# Mutating a minibinder against an Acinetobacter DUF3168 protein

The target was a DUF3168 domain-containing protein from Acinetobacter: MIYLPIYKTLNADAAVKAIFGDNLRIYEDIAPIGTSTPYAVWQEVGGNAENSLDCPAKTDHIMYQVMVYDTNQKRAYEGRDAIRKALENQSYILNPRISGYETETKLFSRGFDANWFLTR

The starting design was a 63-residue minibinder: DEYLDYEEMRRIIRELRRMLESGDYDYREARRLYRRLRRNPNYYANPSARNFLDYYGRRYGLD

The two are predicted to dock like this:
């Protein structure tokens, strides 16, 4: 299975490392409990469930989502913006603004959906 | 309820994703894996885990 090079791409970006650390706090699917904020999580997301009968099995791109979590709303926004800019040359942005607030953990969440181009 | 550490949760998530992406998955087995993740105490302390599970629960009717 082909890996999305999300971590590798972000680890090469100075603006992203300035926010998420040299030991980059960016994780696939879920982050470890106790991870310092800001941190980001990315995941591959499914295709169109409504087209199960005629849905093309695969495409030349993979859809993914990134979410940034922080106790500070502005830093969560800035972290998402930095990640999006670092990935936009290799992606098509679908939903550029996902936002939320988790009352139990008091974490703001900011994210986006995109398609990653499989060539290159 | 069985306590699942971070690595065990990641293994179950990868299996669940593989199953759902296959297009002809066993719904009862997918729901079993989903509920195992959701019952894990780490779920409540981890908003990224909840975001993942809420997406899949809603999208695939696994709740």
């Amino acid at each position: 299975m082909i890996y999305l090079p999300i971590y590798k791409t972000l680890n090469a970006d100075a603006a992203v490392k300035a926010i998420f650390g040299d030991n980059l706090r960016i994780y696939e699917d879920i982050a470890p409990i106790g991870t310092s904020t800001p941190y980001a999580v990315w995941q591959e997301v499914g295709g169109n469930a409504e087209n199960s009968l005629d849905c093309p099995a695969k495409t030349d791109h993979i859809m993914y989502q990134v979410m940034v979590y922080d106790t500070n709303q502005k830093r969560a926004y800035e972290g998402r913006d930095a990640i999006r800019k670092a990935l936009e040359n290799q992606s098509y942005i679908l939903n550029p603004r996902i936002s939320g607030y988790e009352t139990e953990t008091k974490l703001f969440s900011r994210g986006f959906d995109a398609n990653w181009f499989l060539t290159r | 309820d069985e306590y699942l550490d971070y690595e065990e949760m990641r293994r179950i998530i990868r299996e669940l994703r593989r199953m759902l992406e296959s297009g002809d998955y066993d719904y009862r087995e997918a729901r079993r894996l989903y509920r195992r993740l959701r019952r894990n105490p780490n779920y409540y302390a981890n908003p990224s885990a909840r975001n993942f599970l809420d997406y899949y629960g809603r999208r695939y009717g696994l709740d």

Every structure and binding outcome here was computed, not measured.

Round 1. N42L replaced the binder's Asn42, which lay in helix 3 against Ile33 of a target loop. Predicted affinity after N42L stood about level with that of the starting design, which remained the running best. Leucine rested on the same isoleucine, so a greasier side chain apparently added little to this contact.

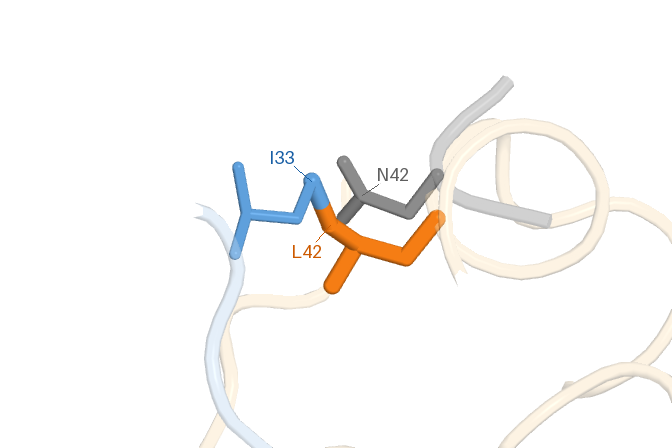
N42L beside target Ile33, with the old side chain in gray, the new one in orange and the target's residues in blue. Here and below, any dashes link polar atoms that lie close in one sampled model; the text counts only contacts that most of the models share.

Round 2. F52I changed Phe52 in the binder's helix 4, which only grazed target Asp29 and Gln43. The computed binding call was a gain, and the mutant became the running best. Ile52 packed against both residues, although binder Met9 eased away from target Ile30. The compact, branched side chain probably fitted this spot better than a flat ring.

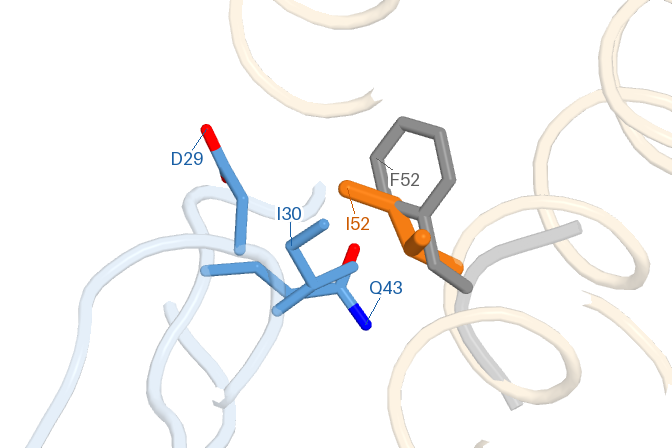
F52I with target Asp29, Ile30 and Gln43.

Round 3. R10W put tryptophan in place of Arg10, in the binder's helix 1, which leaned on target Ile30. The modelled effect on binding was a probable impairment, and the mutation was dropped. Trp10 kept the Ile30 contact and hydrogen-bonded to the backbone of target Glu28, while binder Arg14 gained a salt bridge to target Asp29. These added contacts did not explain the loss.

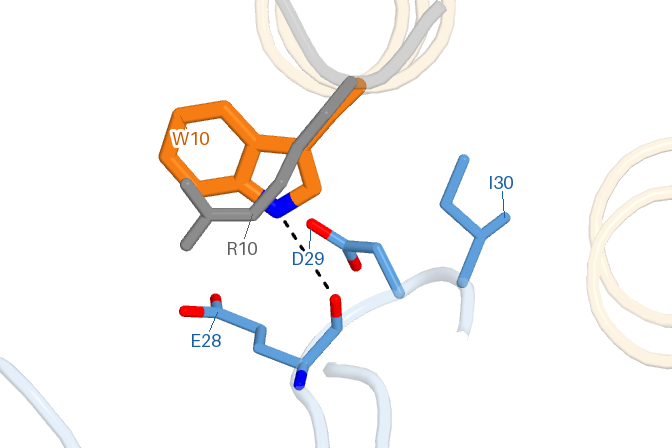
R10W with target Glu28, Asp29 and Ile30.

Round 4. R10L, N51H and I52Y came together. In the running best, Arg10 lay against target Ile30, Asn51 hydrogen-bonded to target Gln65, and Ile52 contacted target Asp29 and Gln43. The trio was predicted to leave the binder holding less tightly, and was discarded. The mutant could not be placed reliably on the target. Returning a ring to position 52 may have undone the earlier gain, but no mutation could be singled out.

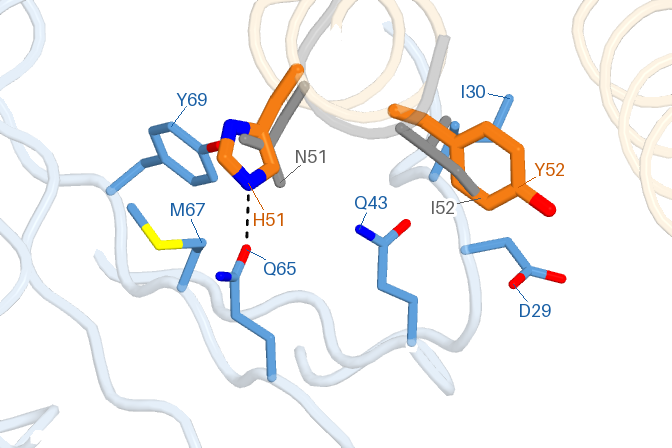
N51H and I52Y with target residues including Asp29, Gln43 and Gln65.

Round 5. R10L, R17K and E21Y all fell in the binder's helix 1. Arg10 touched target Ile30, Lys17's predecessor Arg17 formed salt bridges with target Glu28 and Asp29, and Glu21 sat near the like charge of target Glu44. Predicted affinity rose above that of the running best, and all three were carried forward. Leu10 and Lys17 preserved the old contacts, while Tyr21 packed against Glu44 and hydrogen-bonded to its backbone. Binder Arg14 also paired with Asp29, as binder Ile13 lost touch with it. Trading repulsion for a close contact at position 21 was a plausible cause, though this round did not isolate it.

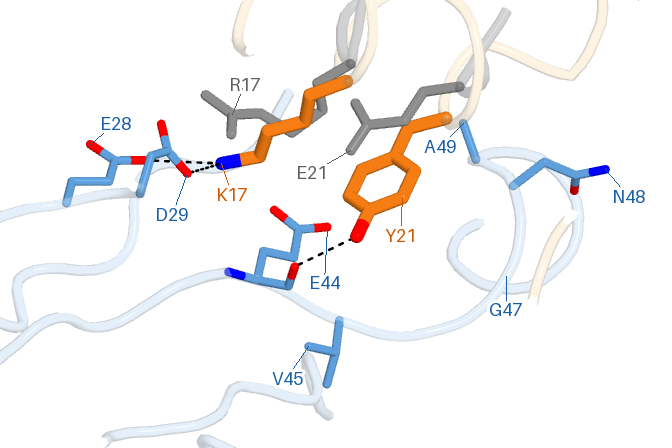
E21Y and R17K with target residues including Glu28, Asp29 and Glu44.

Round 6. Y21N exchanged the binder's new Tyr21, which lay on target Glu44 and bonded to its backbone, for a small polar residue. The computed call was a large loss, so tyrosine stayed. Asn21 merely brushed target Gly47 and Asn48. Asparagine can form hydrogen bonds, but it was probably too short to reach Glu44 and offered no ring for packing.

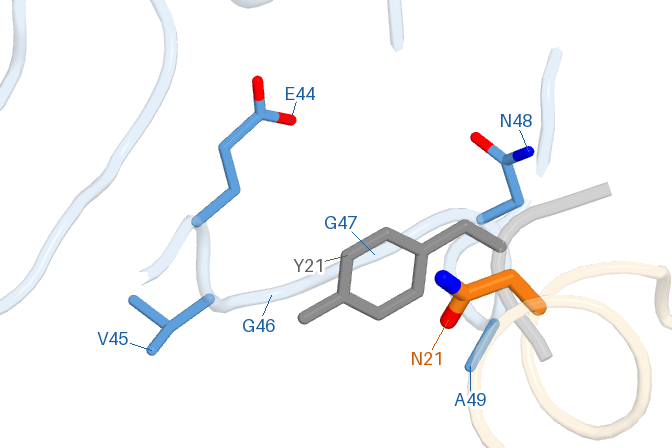
Y21N with the target stretch from Glu44 to Ala49.

Round 7. Y21F removed only the hydroxyl from the same tyrosine, the binder's contact with target Glu44. The prediction was a probable impairment, and the mutation was set aside. Phe21 settled against target Glu44, Gly46 and Gly47 but lacked the backbone hydrogen bond. This loss, milder than with asparagine, suggested that ring and hydroxyl each contributed.

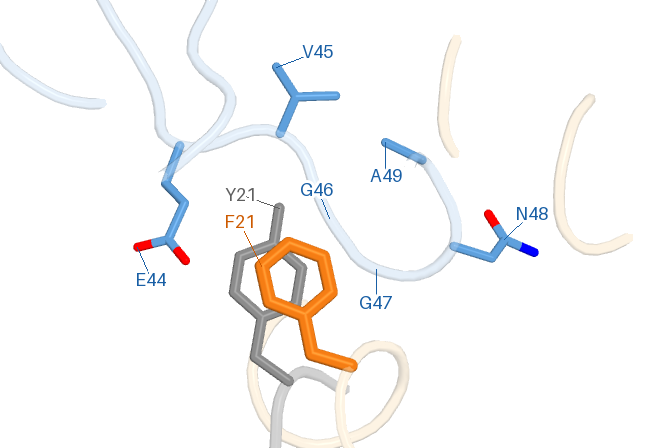
Y21F with the target stretch from Glu44 to Ala49.

Round 8. L10R, I12M and Y21F were combined in the binder's helix 1. Leu10 rested on target Ile30, Ile12 had no lasting target contact, and Tyr21 engaged target Glu44. The resulting binder was expected to bind less tightly and was not kept. Arg10 still met Ile30, Met12 found no partner, and Phe21 lay on Glu44 and Gly46. Binder Lys17 and Tyr56 picked up hydrogen bonds to the Glu44 backbone without rescuing the design. Given round 7, the missing hydroxyl was a likely contributor.

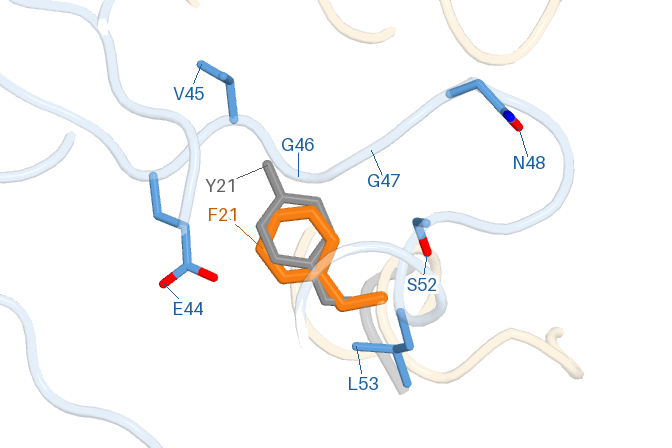
Y21F with target residues including Glu44, Val45 and Gly46.

Round 9. L10G stripped the side chain from binder Leu10, which covered part of target Ile30. Modelled affinity stood below that of the running best, and leucine was retained. Gly10 hardly reached Ile30, and the salt bridge from binder Arg14 to target Asp29 disappeared. Lost hydrophobic contact probably mattered, and glycine's flexibility may also have loosened the helix.

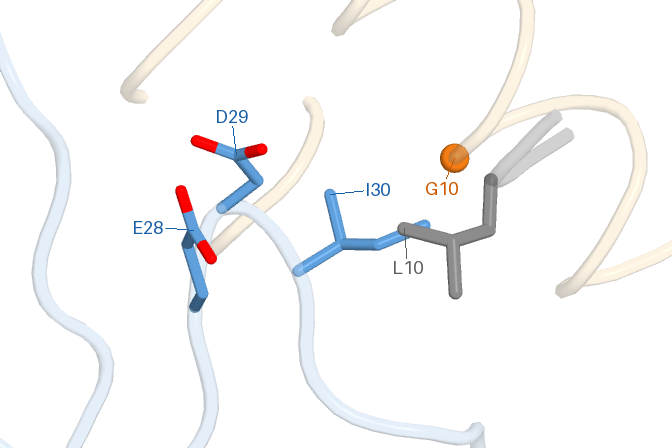
L10G with target Glu28, Asp29 and Ile30.

Round 10. L10I, R14V and R59N were tried together. On the binder, Leu10 touched target Ile30, Arg14 bonded to the backbone of target Glu28 and paired with Asp29, and Arg59 skimmed target Gly46 and Gly47. The binding call was a predicted loss, and none was adopted. Ile10 stayed on Ile30, but Val14 and Asn59 made no lasting contact. Binder Met9 and Ile13 gained packing on Ile30 and Asp29, respectively. Removing Arg14 from its acidic partners was a reasonable suspect, though it was not tested alone.

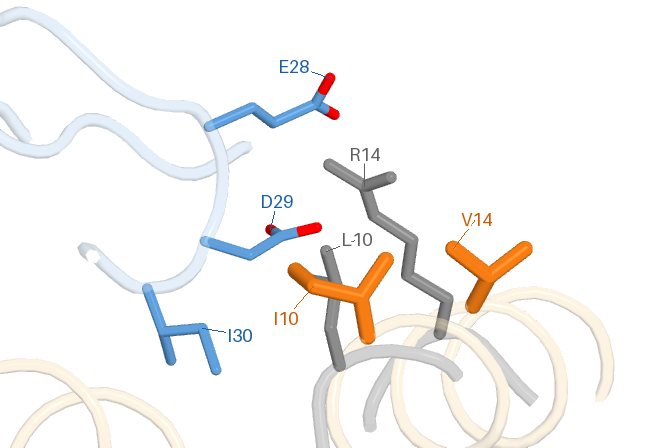
L10I and R14V with target Glu28, Asp29 and Ile30.

Round 11. Y60N replaced Tyr60 in the binder's helix 4, which had only glancing contact with target Gly47 and Asn48. The modelled result was a probable impairment, and a large one, so Tyr60 remained. Asn60 had no stable target contact, and binder Tyr55 lost its hydrogen bond to the backbone of target Gly46, while binder Tyr21 gained packing there. Tyr60 may have braced its neighbours, a role that its own slight contacts would not reveal.

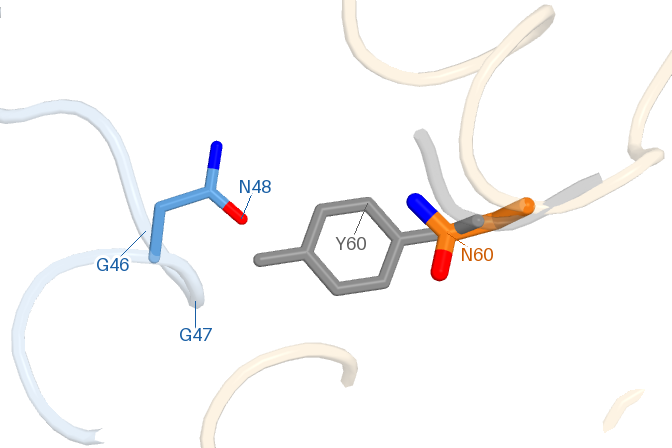
Y60N with target Gly46, Gly47 and Asn48.

Round 12. M9L altered Met9 in the binder's helix 1, just within reach of target Ile30. By prediction, it left the binder gripping less tightly, and it was rejected. Leu9 actually packed against Ile30 more fully, so the contacts offered no explanation.

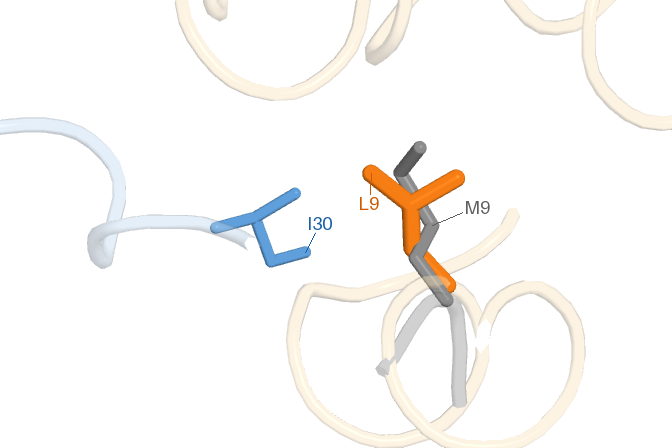
M9L beside target Ile30.

Round 13. P47Y replaced Pro47, which began the binder's helix 4 and nestled against target Tyr69, Glu102 and Thr105. Predicted affinity fell far below that of the running best, and proline was kept. Tyr47 contacted target Tyr69, Glu102, Leu107 and Ser109, hydrogen-bonding to the last, but left Thr105. Proline suits the first turn of a helix, and its compact rigidity may have been worth more than the new contacts.

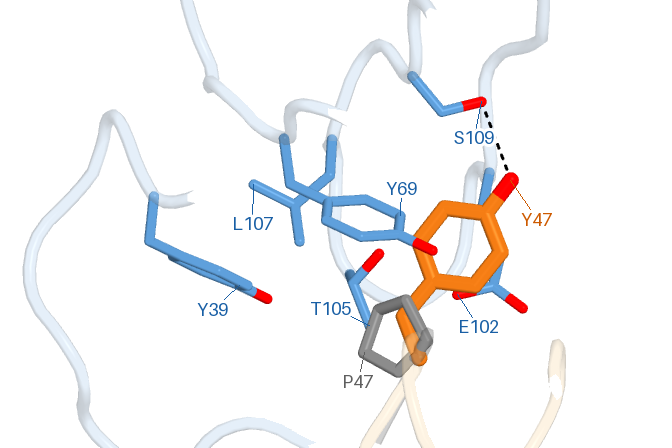
P47Y with target Tyr39, Tyr69, Glu102, Thr105, Leu107 and Ser109.

Round 14. I13Y, S48I and Y55M spanned binder helices 1 and 4. Ile13 touched target Ile30; Ser48 bonded to the backbone of target Ala31 and lay against Val41 and Tyr69; Tyr55 rested on target Val45 and bonded to the Gly46 backbone. The computed call was a heavy loss, and the set was abandoned. No dependable bound arrangement emerged. Neither isoleucine nor methionine has a hydroxyl to bond with the target backbone, and the larger residues at 13 and 48 may have crowded the interface, but these effects could not be separated.

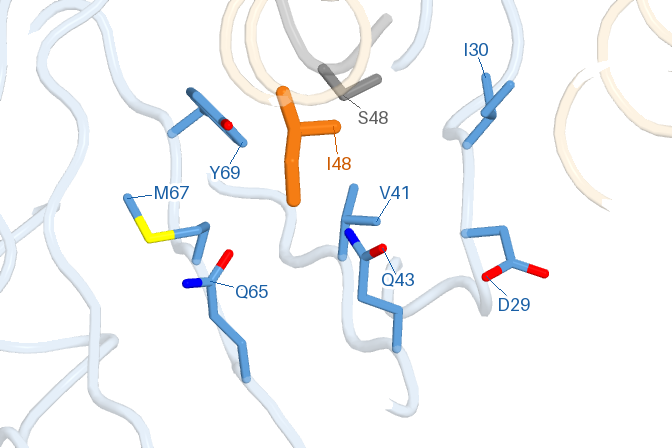
S48I with target residues including Ile30, Val41 and Tyr69.

Round 15. Y6T, K17N and G23R were made at once. Binder Tyr6 lay along target Ile30, Ala31 and Pro32 and bonded to the Ile30 backbone, Lys17 paired with target Glu28 and Asp29, and Gly23, in a binder loop, grazed target Ala49. The mutant was predicted to bind far less tightly and went no further. Its position on the target was too uncertain to read contacts from. Losing the ring at 6 or the charge at 17 could have been responsible, as could restricting the loop at 23.

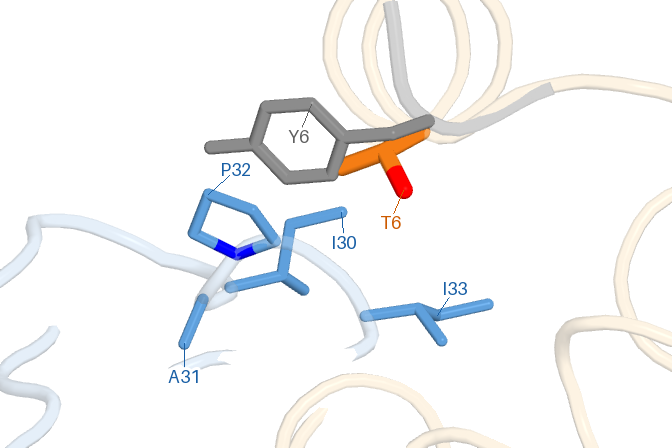
Y6T with target Ile30, Ala31, Pro32 and Ile33.

Round 16. R18E reversed the charge of Arg18, a residue in the binder's helix 1 with no persistent target contact. Predicted affinity stood above that of the running best, and the mutant took its place. Glu18 did not engage the target either, so direct contacts could not account for the gain. A glutamate might have steadied this arginine-rich helix by easing repulsion within it.

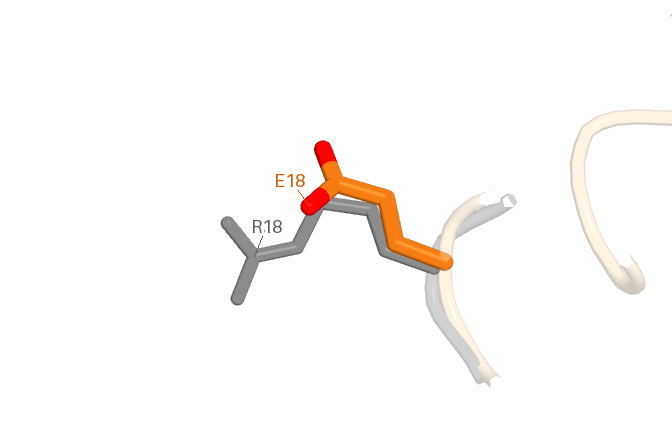
R18E, with no target residue near enough to be drawn.

Round 17. M9Q put a polar side chain of similar length in place of binder Met9, which lightly touched target Ile30. The modelled binding call was a loss, and methionine stayed. Gln9 made the same faint contact. Since leucine had also fared worse, methionine's combination of flexibility and hydrophobicity may have suited the binder's own packing.

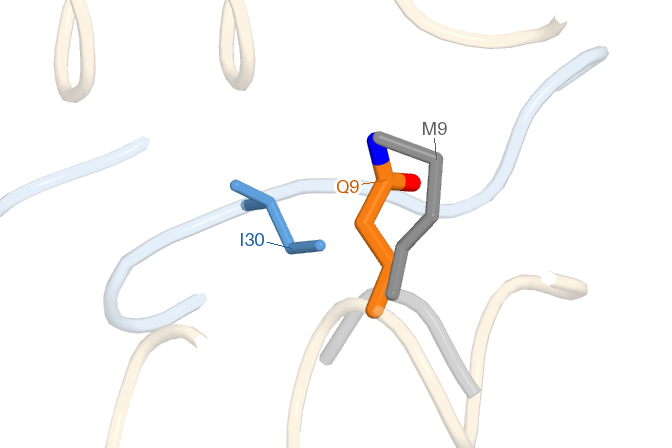
M9Q beside target Ile30.

Round 18. N51H, now on its own, changed binder Asn51, which hydrogen-bonded to Gln65 on a target strand. The computed verdict was a probable impairment, and the running best was unchanged. His51 kept that bond and added packing on target Met67, while binder Tyr60 gained a hydrogen bond to the backbone of target Gly47. Nothing in these contacts explained the decline.

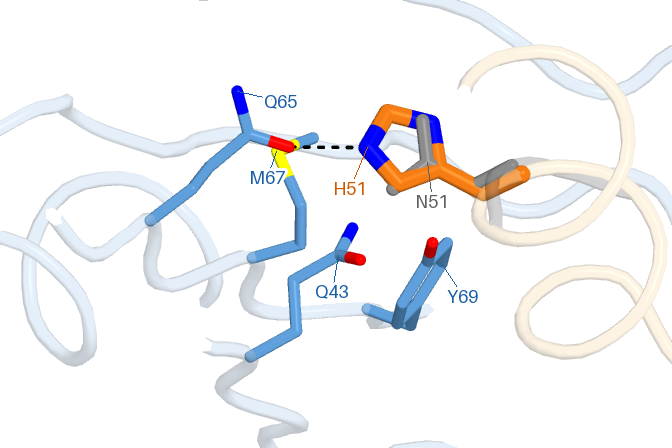
N51H with target Gln43, Gln65, Met67 and Tyr69.

Round 19. R59T shortened Arg59, late in the binder's helix 4, where it brushed target Asn48. The mutation was expected to leave the binder holding about as tightly, and was not carried forward. Thr59 made no regular contact with the target, which suggested that the arginine's light touch had contributed little.

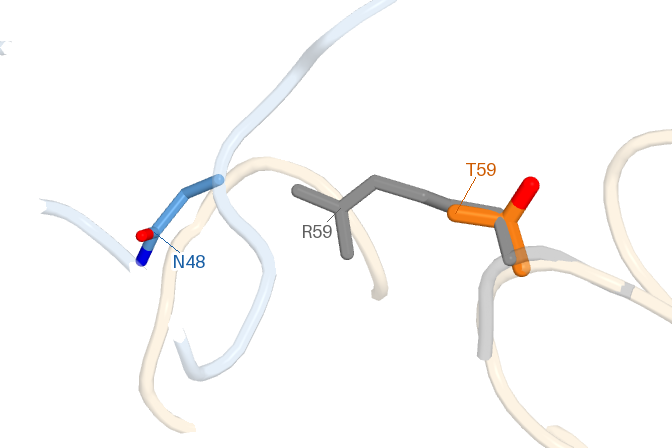
R59T beside target Asn48.

The best design overall came from round 16 and carried R10L, R17K, R18E, E21Y and F52I. It was predicted to bind far better than the starting design, and its interface was modelled with confidence.

Its sequence was: DEYLDYEEMLRIIRELKEMLYSGDYDYREARRLYRRLRRNPNYYANPSARNILDYYGRRYGLD

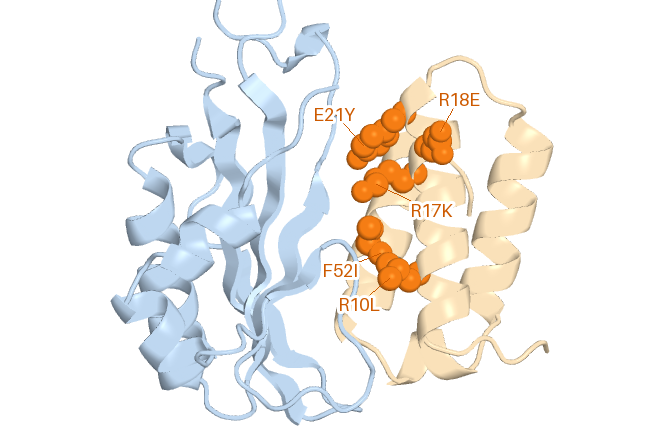
The whole final complex, with the target in pale blue, the binder in pale orange and the side chains that differ from the start as orange spheres.

Against this target, the predictions favored a helix 1 that matched the mixed chemistry of target residues 28 to 32. Binder Tyr6, Leu10 and Ile13 supplied nonpolar surface around target Ile30, while the positive Arg14 and Lys17 met the acidic patch of target Glu28 and Asp29. At binder position 21, facing target Glu44, they favored tyrosine, apparently for both its ring and its hydroxyl. Target Ile33 was covered by binder Asn42 and Asn46, with leucine serving about equally at 42.

On helix 4, the predictions favored a compact proline at 47 against target Tyr69, asparagine over histidine at 51 opposite target Gln65, and isoleucine over phenylalanine at 52 against target Asp29 and Gln43. The best design also kept Ser48 and Tyr55 bonded to the target backbone and Arg50 paired with target Glu102, though none of these was mutated alone. Among binder residues with little or no target contact, Met9, Glu18 and Tyr60 were preferred to the alternatives tried, while position 59 tolerated threonine.

The changes to avoid, as modelled, were shrinking Tyr21 or Tyr60 to asparagine, putting a bulky ring at 47, and going as small as glycine or as large as tryptophan at 10. Combinations that removed the positive charges facing the acidic patch also fared poorly. Extra contacts alone were an unreliable guide, since several mutations added them and still lowered predicted affinity.